# Antibody Fv substitutions against Cas2

The target is the CRISPR-associated endoribonuclease Cas2 from a Planctomycetaceae bacterium.

Target sequence: MSVWIAAYDIADDKRRSRVASVLLRLGQRIQDSVFVLHLEPEDLPALRLELGAELARDDLFDLYPVDQRGHRSQWRWQRPIDEYNPVIDLD

Starting Fv, with heavy (HC) and light (LC) chains each numbered sequentially: VH: EVQLVESGGGLVQPGGSLRLSCAASGLTLSYYAMSWVRQAPGKGLEWVSVFKNGGQTYNADSVKGRFTISRDNSKNTLYLQMNSLRAEDTAVYYCARIRLFNSFDVWGQGTTVTVSS VL: DIQMTQSPSSLSASVGDRVTITCRASQSIRIYLNWYQQKPGKAPKLLIYAASILQSGVPSRFSGSGSGTDFTLTISSLQPEDFAIYYCQEGGTDSNTYTFGPGTKVDIK

Structure prediction before any mutation:
């Protein structure tokens, strides 16, 4: 299982909703247009195919892998909710 | 090793209620969309309900207003609360994960619900 | 809602035969068509997704094709363990619903 950050900028409301729906099957929304995804390496070709069916030429979409060390080093500021803890830690 | 294990099936009278559970191991339910699918004896597969990862839920028309899907992330467990049960709800109920191209790629073994007087 | 049909409803074939099962959607689902195998007393198993992509661990004798409304599952050389019911399923609706086809039963002579 590998962790990925997906980020997009999609102007059309319908396409944006369809892309979000794809990503919600594979991970969690962490910002309005940013998701954490949980994928196996063999999932990437099929994911790119599904996203390609939804994206238009002028849309922006980025995928960044996060290795274990990078994931453990993450820093987040967030409000308390059922799905996350607030983290205020400045090194 | 990924497993989904359903439980909570049984014999119940028409008009009764039952809650099904689907416990997951080897996967984190909160990462994925999850669904219930049922199969009446000798019949095909019928989608019942989905819990989308954003918290939205949708039900098939045949169970709308009577069934409620929910998820408890701390227990890594999916639920189906079934109310106002009818004879036609008699089926094996499977829990399944939904992923790429809305495919149901992981299934449990099923739990049997029998609605009979 | 999208209605799904399958043809034939049942068939009998010999080991080694080429078997073809078709699935038709009432409106275009692009390539959002998935195929499942279900053996008696067991849960369904995903075989093919996105019309043609083989799920990991599925034998290469299974293949899928089609787009839009007409889709085909092919077993190139039927094996004794392929005795099962095969279902198609659409995943391409904006209505947030999922529809399975009625199934095709494959019996081995």

All structures and binding effects described here come from computation, and none has been measured.

## HC asparagine 53 to leucine and HC leucine 100 to threonine

This mutant is predicted to bind far more weakly than the starting design, the initial reference. In CDR-H2, HC Asn53 hydrogen-bonds to the target backbone at Leu24 and Gly27, which a leucine side chain cannot do. In CDR-H3, HC Leu100 lies against target Leu26, Asp43, Ala46 and Leu47, whereas the smaller threonine reaches Ala46 and Glu50. The pose shifts, and either substitution could be responsible.

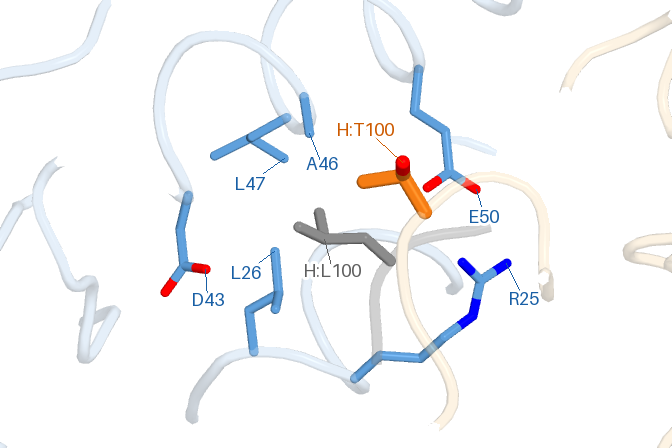
HC leucine 100 to threonine near target Leu26, Ala46 and Leu47, with the old side chain gray, the new one orange and target residues blue. These views use one predicted model apiece and draw its polar contacts as dashes; some don't hold up in repeat predictions, and the text doesn't count them.

## HC tyrosine 31 to glutamine and HC phenylalanine 101 to lysine

Predicted affinity is much lower. In the reference, HC Tyr31 (CDR-H1) rests on target Gln28 and His38 and pairs backbones with Gly27, while HC Phe101 (CDR-H3) covers target Leu49 and Glu50. Losing both rings plausibly costs packing, but the mutant cannot be placed reliably, so its contacts are unknown.

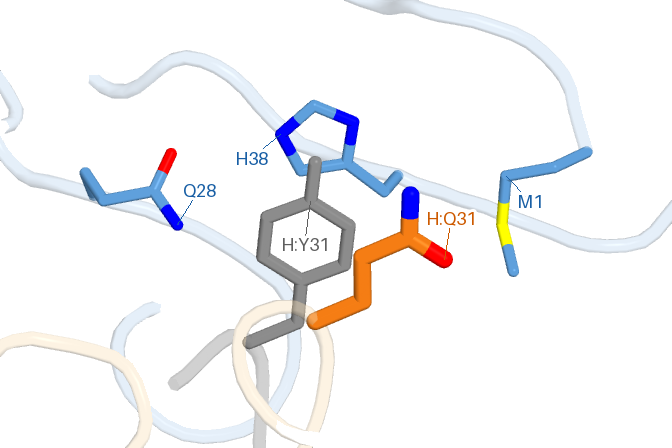
HC tyrosine 31 to glutamine, with target Met1, Gln28 and His38.

## HC alanine 33 to isoleucine and LC arginine 30 to glycine

The pair is predicted to impair binding. HC Ile33 (CDR-H1) touches target Arg25, as alanine does. Glycine in CDR-L1 gives up the salt bridge from LC Arg30 to target Glu54, which may outweigh any relief from repulsion by target Arg18.

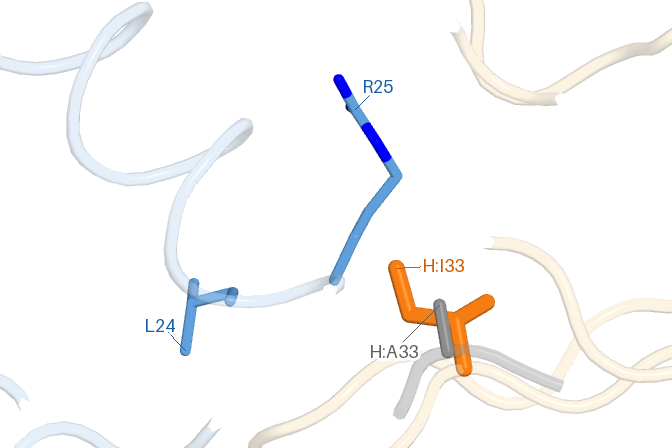
HC alanine 33 to isoleucine, with target Leu24 and Arg25.

## HC tyrosine 32 to methionine and LC isoleucine 31 to valine

Predicted binding is essentially unchanged, and the reference stays. HC position 32 (CDR-H1) trades target Leu26 for Met1, and the shorter LC Val31 (CDR-L1) no longer reaches target Leu49. These contacts may be dispensable, or the effects may cancel.

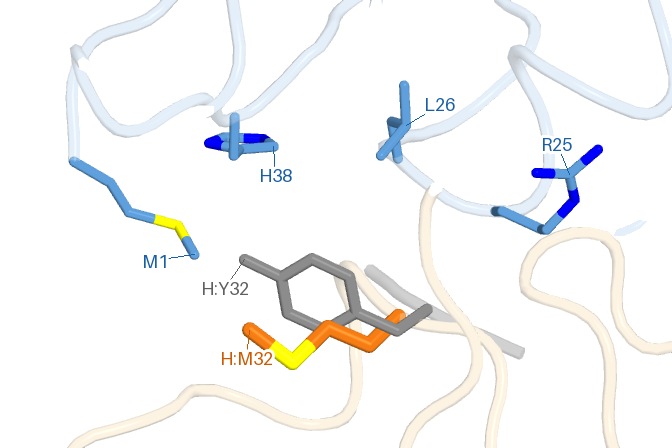
HC tyrosine 32 to methionine, with target Met1, Leu26 and His38.

## HC lysine 52 to isoleucine and HC arginine 99 to lysine

These substitutions are predicted to strengthen binding, and the mutant becomes the reference. HC Lys99 (CDR-H3) preserves arginine's backbone hydrogen bond to target Arg25, packing on Leu26 and salt bridge to Asp43. It also pairs with target Glu40, as HC Arg97 now does. HC position 52 (CDR-H2) merely grazes the target, at Ser21 before and Leu24 after. Better charge pairing is a likely explanation, though neither substitution is tested alone.

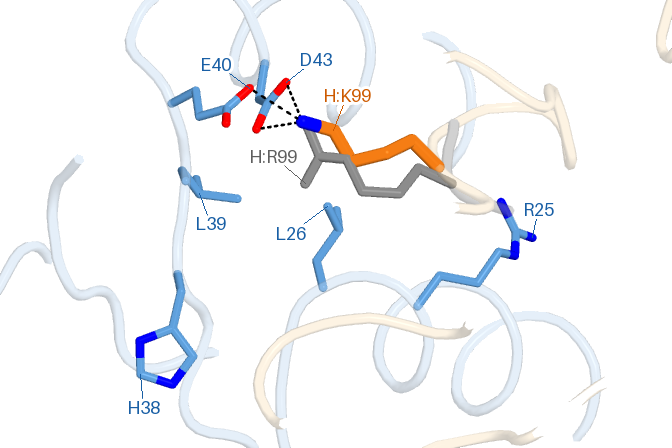
HC arginine 99 to lysine, with target Leu26, Glu40 and Asp43.

## LC threonine 93 to aspartate and LC aspartate 94 to glutamate

No clear change in affinity is predicted, so neither is kept. In CDR-L3, neither residue at position 93 holds a steady contact. LC Asp94 forms salt bridges with target Lys14 and Arg18, and glutamate retains only Arg18, which may be enough.

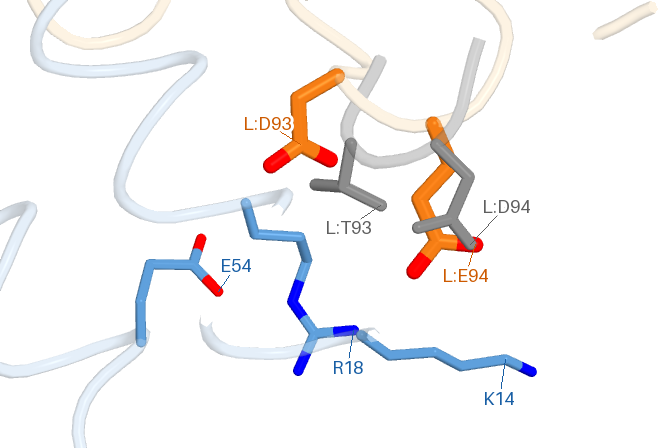
LC threonine 93 to aspartate and aspartate 94 to glutamate, with target Lys14, Arg18 and Glu54.

## HC lysine 99 to glycine and LC isoleucine 53 to valine

The result is a predicted loss. HC Gly99 keeps the backbone bond to target Arg25 but has no side chain for Leu26, Glu40 or Asp43, and HC Arg97 also releases Glu40. In CDR-L2, valine only brushes target Leu49, where isoleucine packs against it. The missing salt bridges probably matter most.

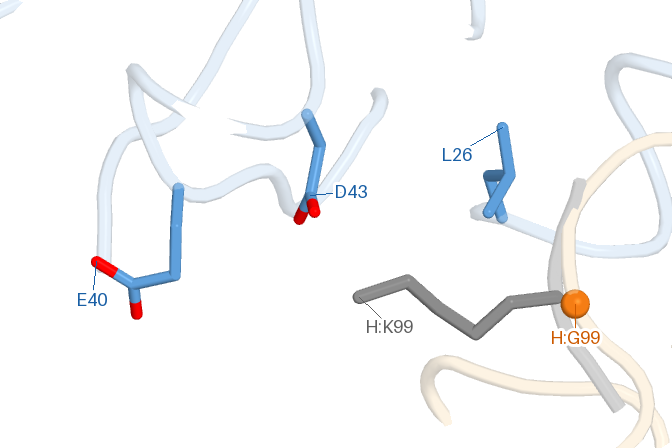
HC lysine 99 to glycine, with target Leu26, Glu40 and Asp43.

## HC arginine 97 to aspartate and HC phenylalanine 101 to tyrosine

This CDR-H3 mutant is predicted to weaken binding. HC Tyr101 preserves phenylalanine's contacts and adds a hydrogen bond to the backbone of target Glu50. However, HC Asp97 cannot pair with target Glu40, and HC Lys99 loses its bridges to Glu40 and Asp43. Charge reversal facing this acidic patch is the likelier cause.

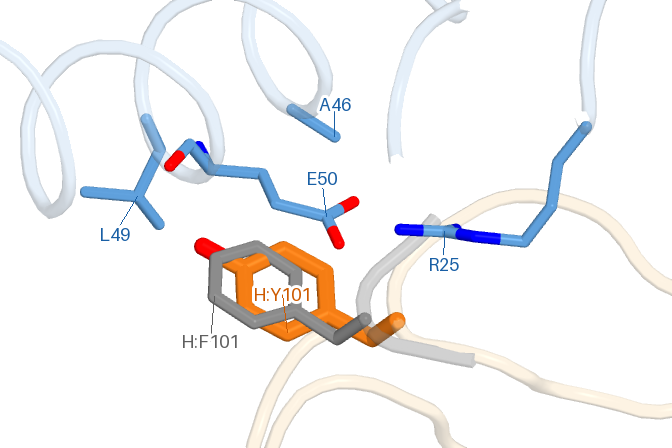
HC phenylalanine 101 to tyrosine, with target Leu49 and Glu50.

## HC glutamine 56 to isoleucine and LC tyrosine 98 to arginine

Predicted affinity is higher, and both substitutions enter the reference. Neither original residue contacts the target steadily. HC Ile56 (CDR-H2) just reaches target Leu24, while LC Arg98 (CDR-L3) finds no stable partner. A backbone hydrogen bond appears between HC Ala33 and target Arg25, but it also occurs in mutants predicted to be weaker, so the contacts leave this gain unexplained.

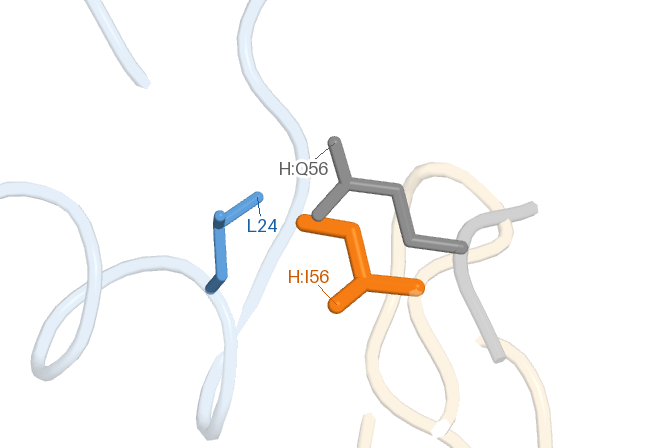
HC glutamine 56 to isoleucine, with target Leu24.

## HC leucine 100 to tyrosine and HC phenylalanine 101 to glycine

A large predicted loss follows. HC Tyr100 keeps leucine's packing partners and adds hydrogen bonds to target Ala46, Leu47 and Glu50, but HC Gly101 abandons Leu49 and Glu50. The pose shifts, breaking the backbone bonds from HC Tyr31 and Ala33 to target Gly27 and Arg25. Extra bulk at 100, the missing ring at 101, or both may unseat the loop.

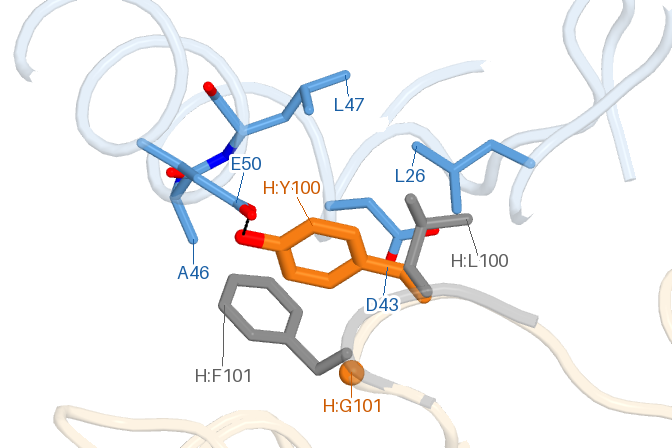
HC leucine 100 to tyrosine and phenylalanine 101 to glycine, with target Leu26, Leu47 and Glu50 and the old binder overlaid on the new pose.

## LC glycine 92 to tyrosine and LC threonine 93 to valine

This CDR-L3 pair is predicted to improve binding and is carried forward. LC Val93 settles against target Arg18 and Glu54, where the similarly sized but polar threonine has no steady contact. LC Tyr32 also gains packing on target Glu54. LC Tyr92, like glycine, has no lasting target contact, so any contribution is probably indirect.

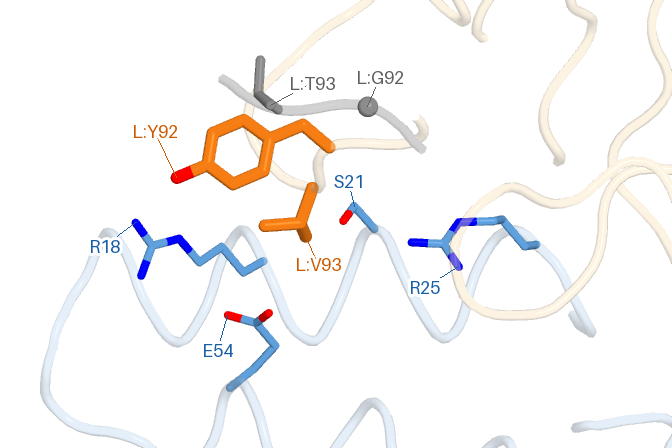
LC glycine 92 to tyrosine and threonine 93 to valine, with target Arg18 and Glu54.

## LC tyrosine 49 to lysine and LC valine 93 to tyrosine

Here predicted affinity is lower. Framework LC Tyr49 lies against target Ala46, which lysine scarcely reaches. LC Tyr93 keeps valine's partners, target Arg18 and Glu54, but LC Tyr32 stops packing on Glu54. Losing the framework ring or crowding position 93 could each contribute.

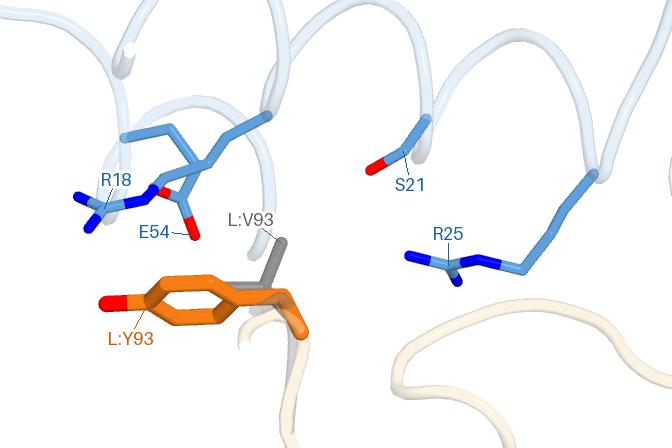
LC valine 93 to tyrosine, with target Arg18 and Glu54.

## HC isoleucine 52 to tyrosine and HC lysine 99 to glycine

The mutant is predicted to weaken binding sharply. Glycine again removes the side-chain contacts with target Leu26, Glu40 and Asp43. HC Ile52 packs on target Leu24 in the reference, whereas tyrosine meets Arg25, and the pose moves. The drop exceeds that of the earlier HC Gly99 mutant, suggesting an added cost from tyrosine, although the references differ.

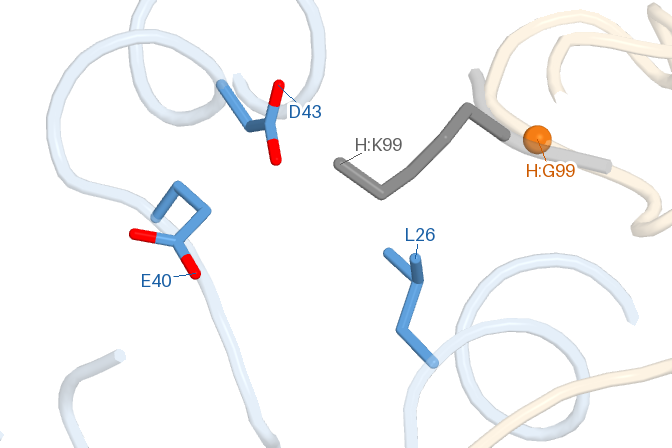
HC lysine 99 to glycine, with target Leu26, Glu40 and Asp43.

## HC isoleucine 98 to methionine and HC phenylalanine 101 to glutamate

Predicted affinity falls steeply. HC Met98 (CDR-H3) packs on target Arg25, as isoleucine does. HC Glu101 keeps the backbone bond to target Glu50 but loses Leu49 and brings a negative charge close to Glu50. Repulsion and lost nonpolar packing probably dominate.

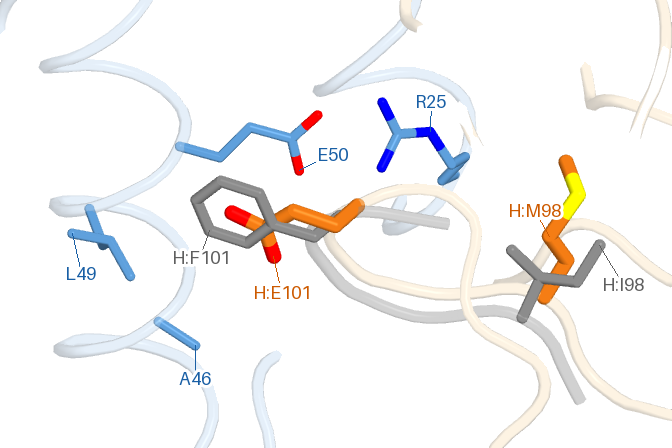
HC isoleucine 98 to methionine and phenylalanine 101 to glutamate, with target Arg25, Leu49 and Glu50.

## HC leucine 100 to glutamate and LC arginine 30 to aspartate

The predicted loss is large, and no dependable pose emerges. In the reference, HC Leu100 nestles among target Leu26, Ala46, Leu47 and Glu50, and LC Arg30 pairs with target Glu54. Carboxylates would likely be repelled at both sites.

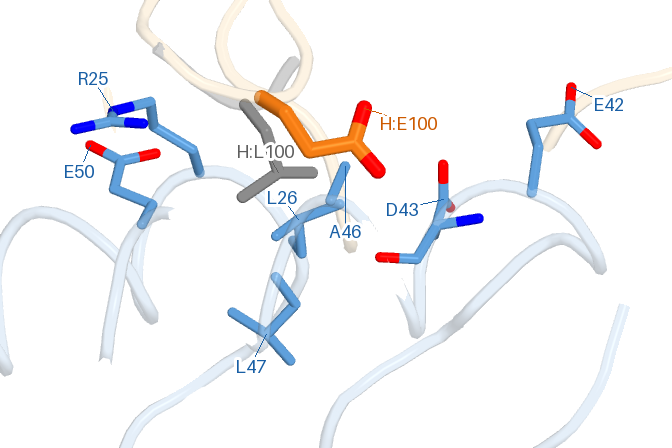
HC leucine 100 to glutamate, overlaid on the reference pose, with target Leu26, Asp43, Leu47 and Glu50.

## The final design

The best design carries HC Ile52, Ile56 and Lys99 with LC Tyr92, Val93 and Arg98. Its interface is modelled confidently, and its predicted affinity is far above that of the starting design.

Final sequence: VH: EVQLVESGGGLVQPGGSLRLSCAASGLTLSYYAMSWVRQAPGKGLEWVSVFINGGITYNADSVKGRFTISRDNSKNTLYLQMNSLRAEDTAVYYCARIKLFNSFDVWGQGTTVTVSS VL: DIQMTQSPSSLSASVGDRVTITCRASQSIRIYLNWYQQKPGKAPKLLIYAASILQSGVPSRFSGSGSGTDFTLTISSLQPEDFAIYYCQEGYVDSNTRTFGPGTKVDIK

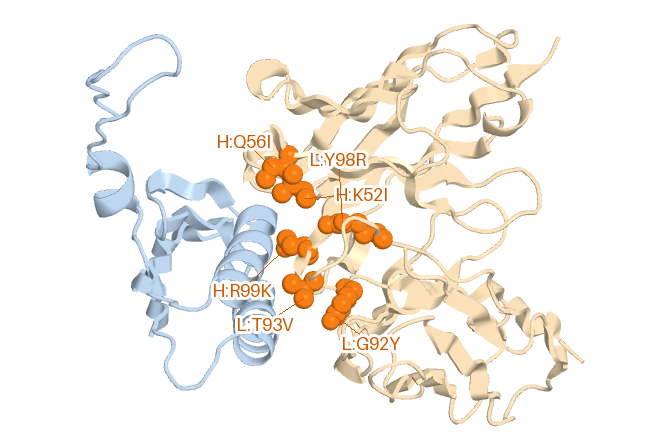
The final complex, with the target pale blue, the binder pale orange and side chains that differ from the start as orange spheres.

## What the target wants

Since substitutions come in pairs, preferences at single positions are inferences. The predictions favor leucine at HC 100 and an aromatic ring at HC 101, covering target Leu26 and the helix face from Ala46 to Glu50. They favor positive side chains at HC 97 and 99 for target Glu40 and Asp43, and at LC 30 for Glu54, with an acid at LC 94 for Arg18.

HC Tyr31, Ala33 and Asn53 hydrogen-bond to the target backbone from Leu24 to Gly27 and appear worth keeping, as does LC Tyr49. Compact nonpolar residues seem to suit HC 52 and LC 93. The predictions argue against acids facing the target's acidic surface, glycine at HC 99 or 101, and changes that displace the pose.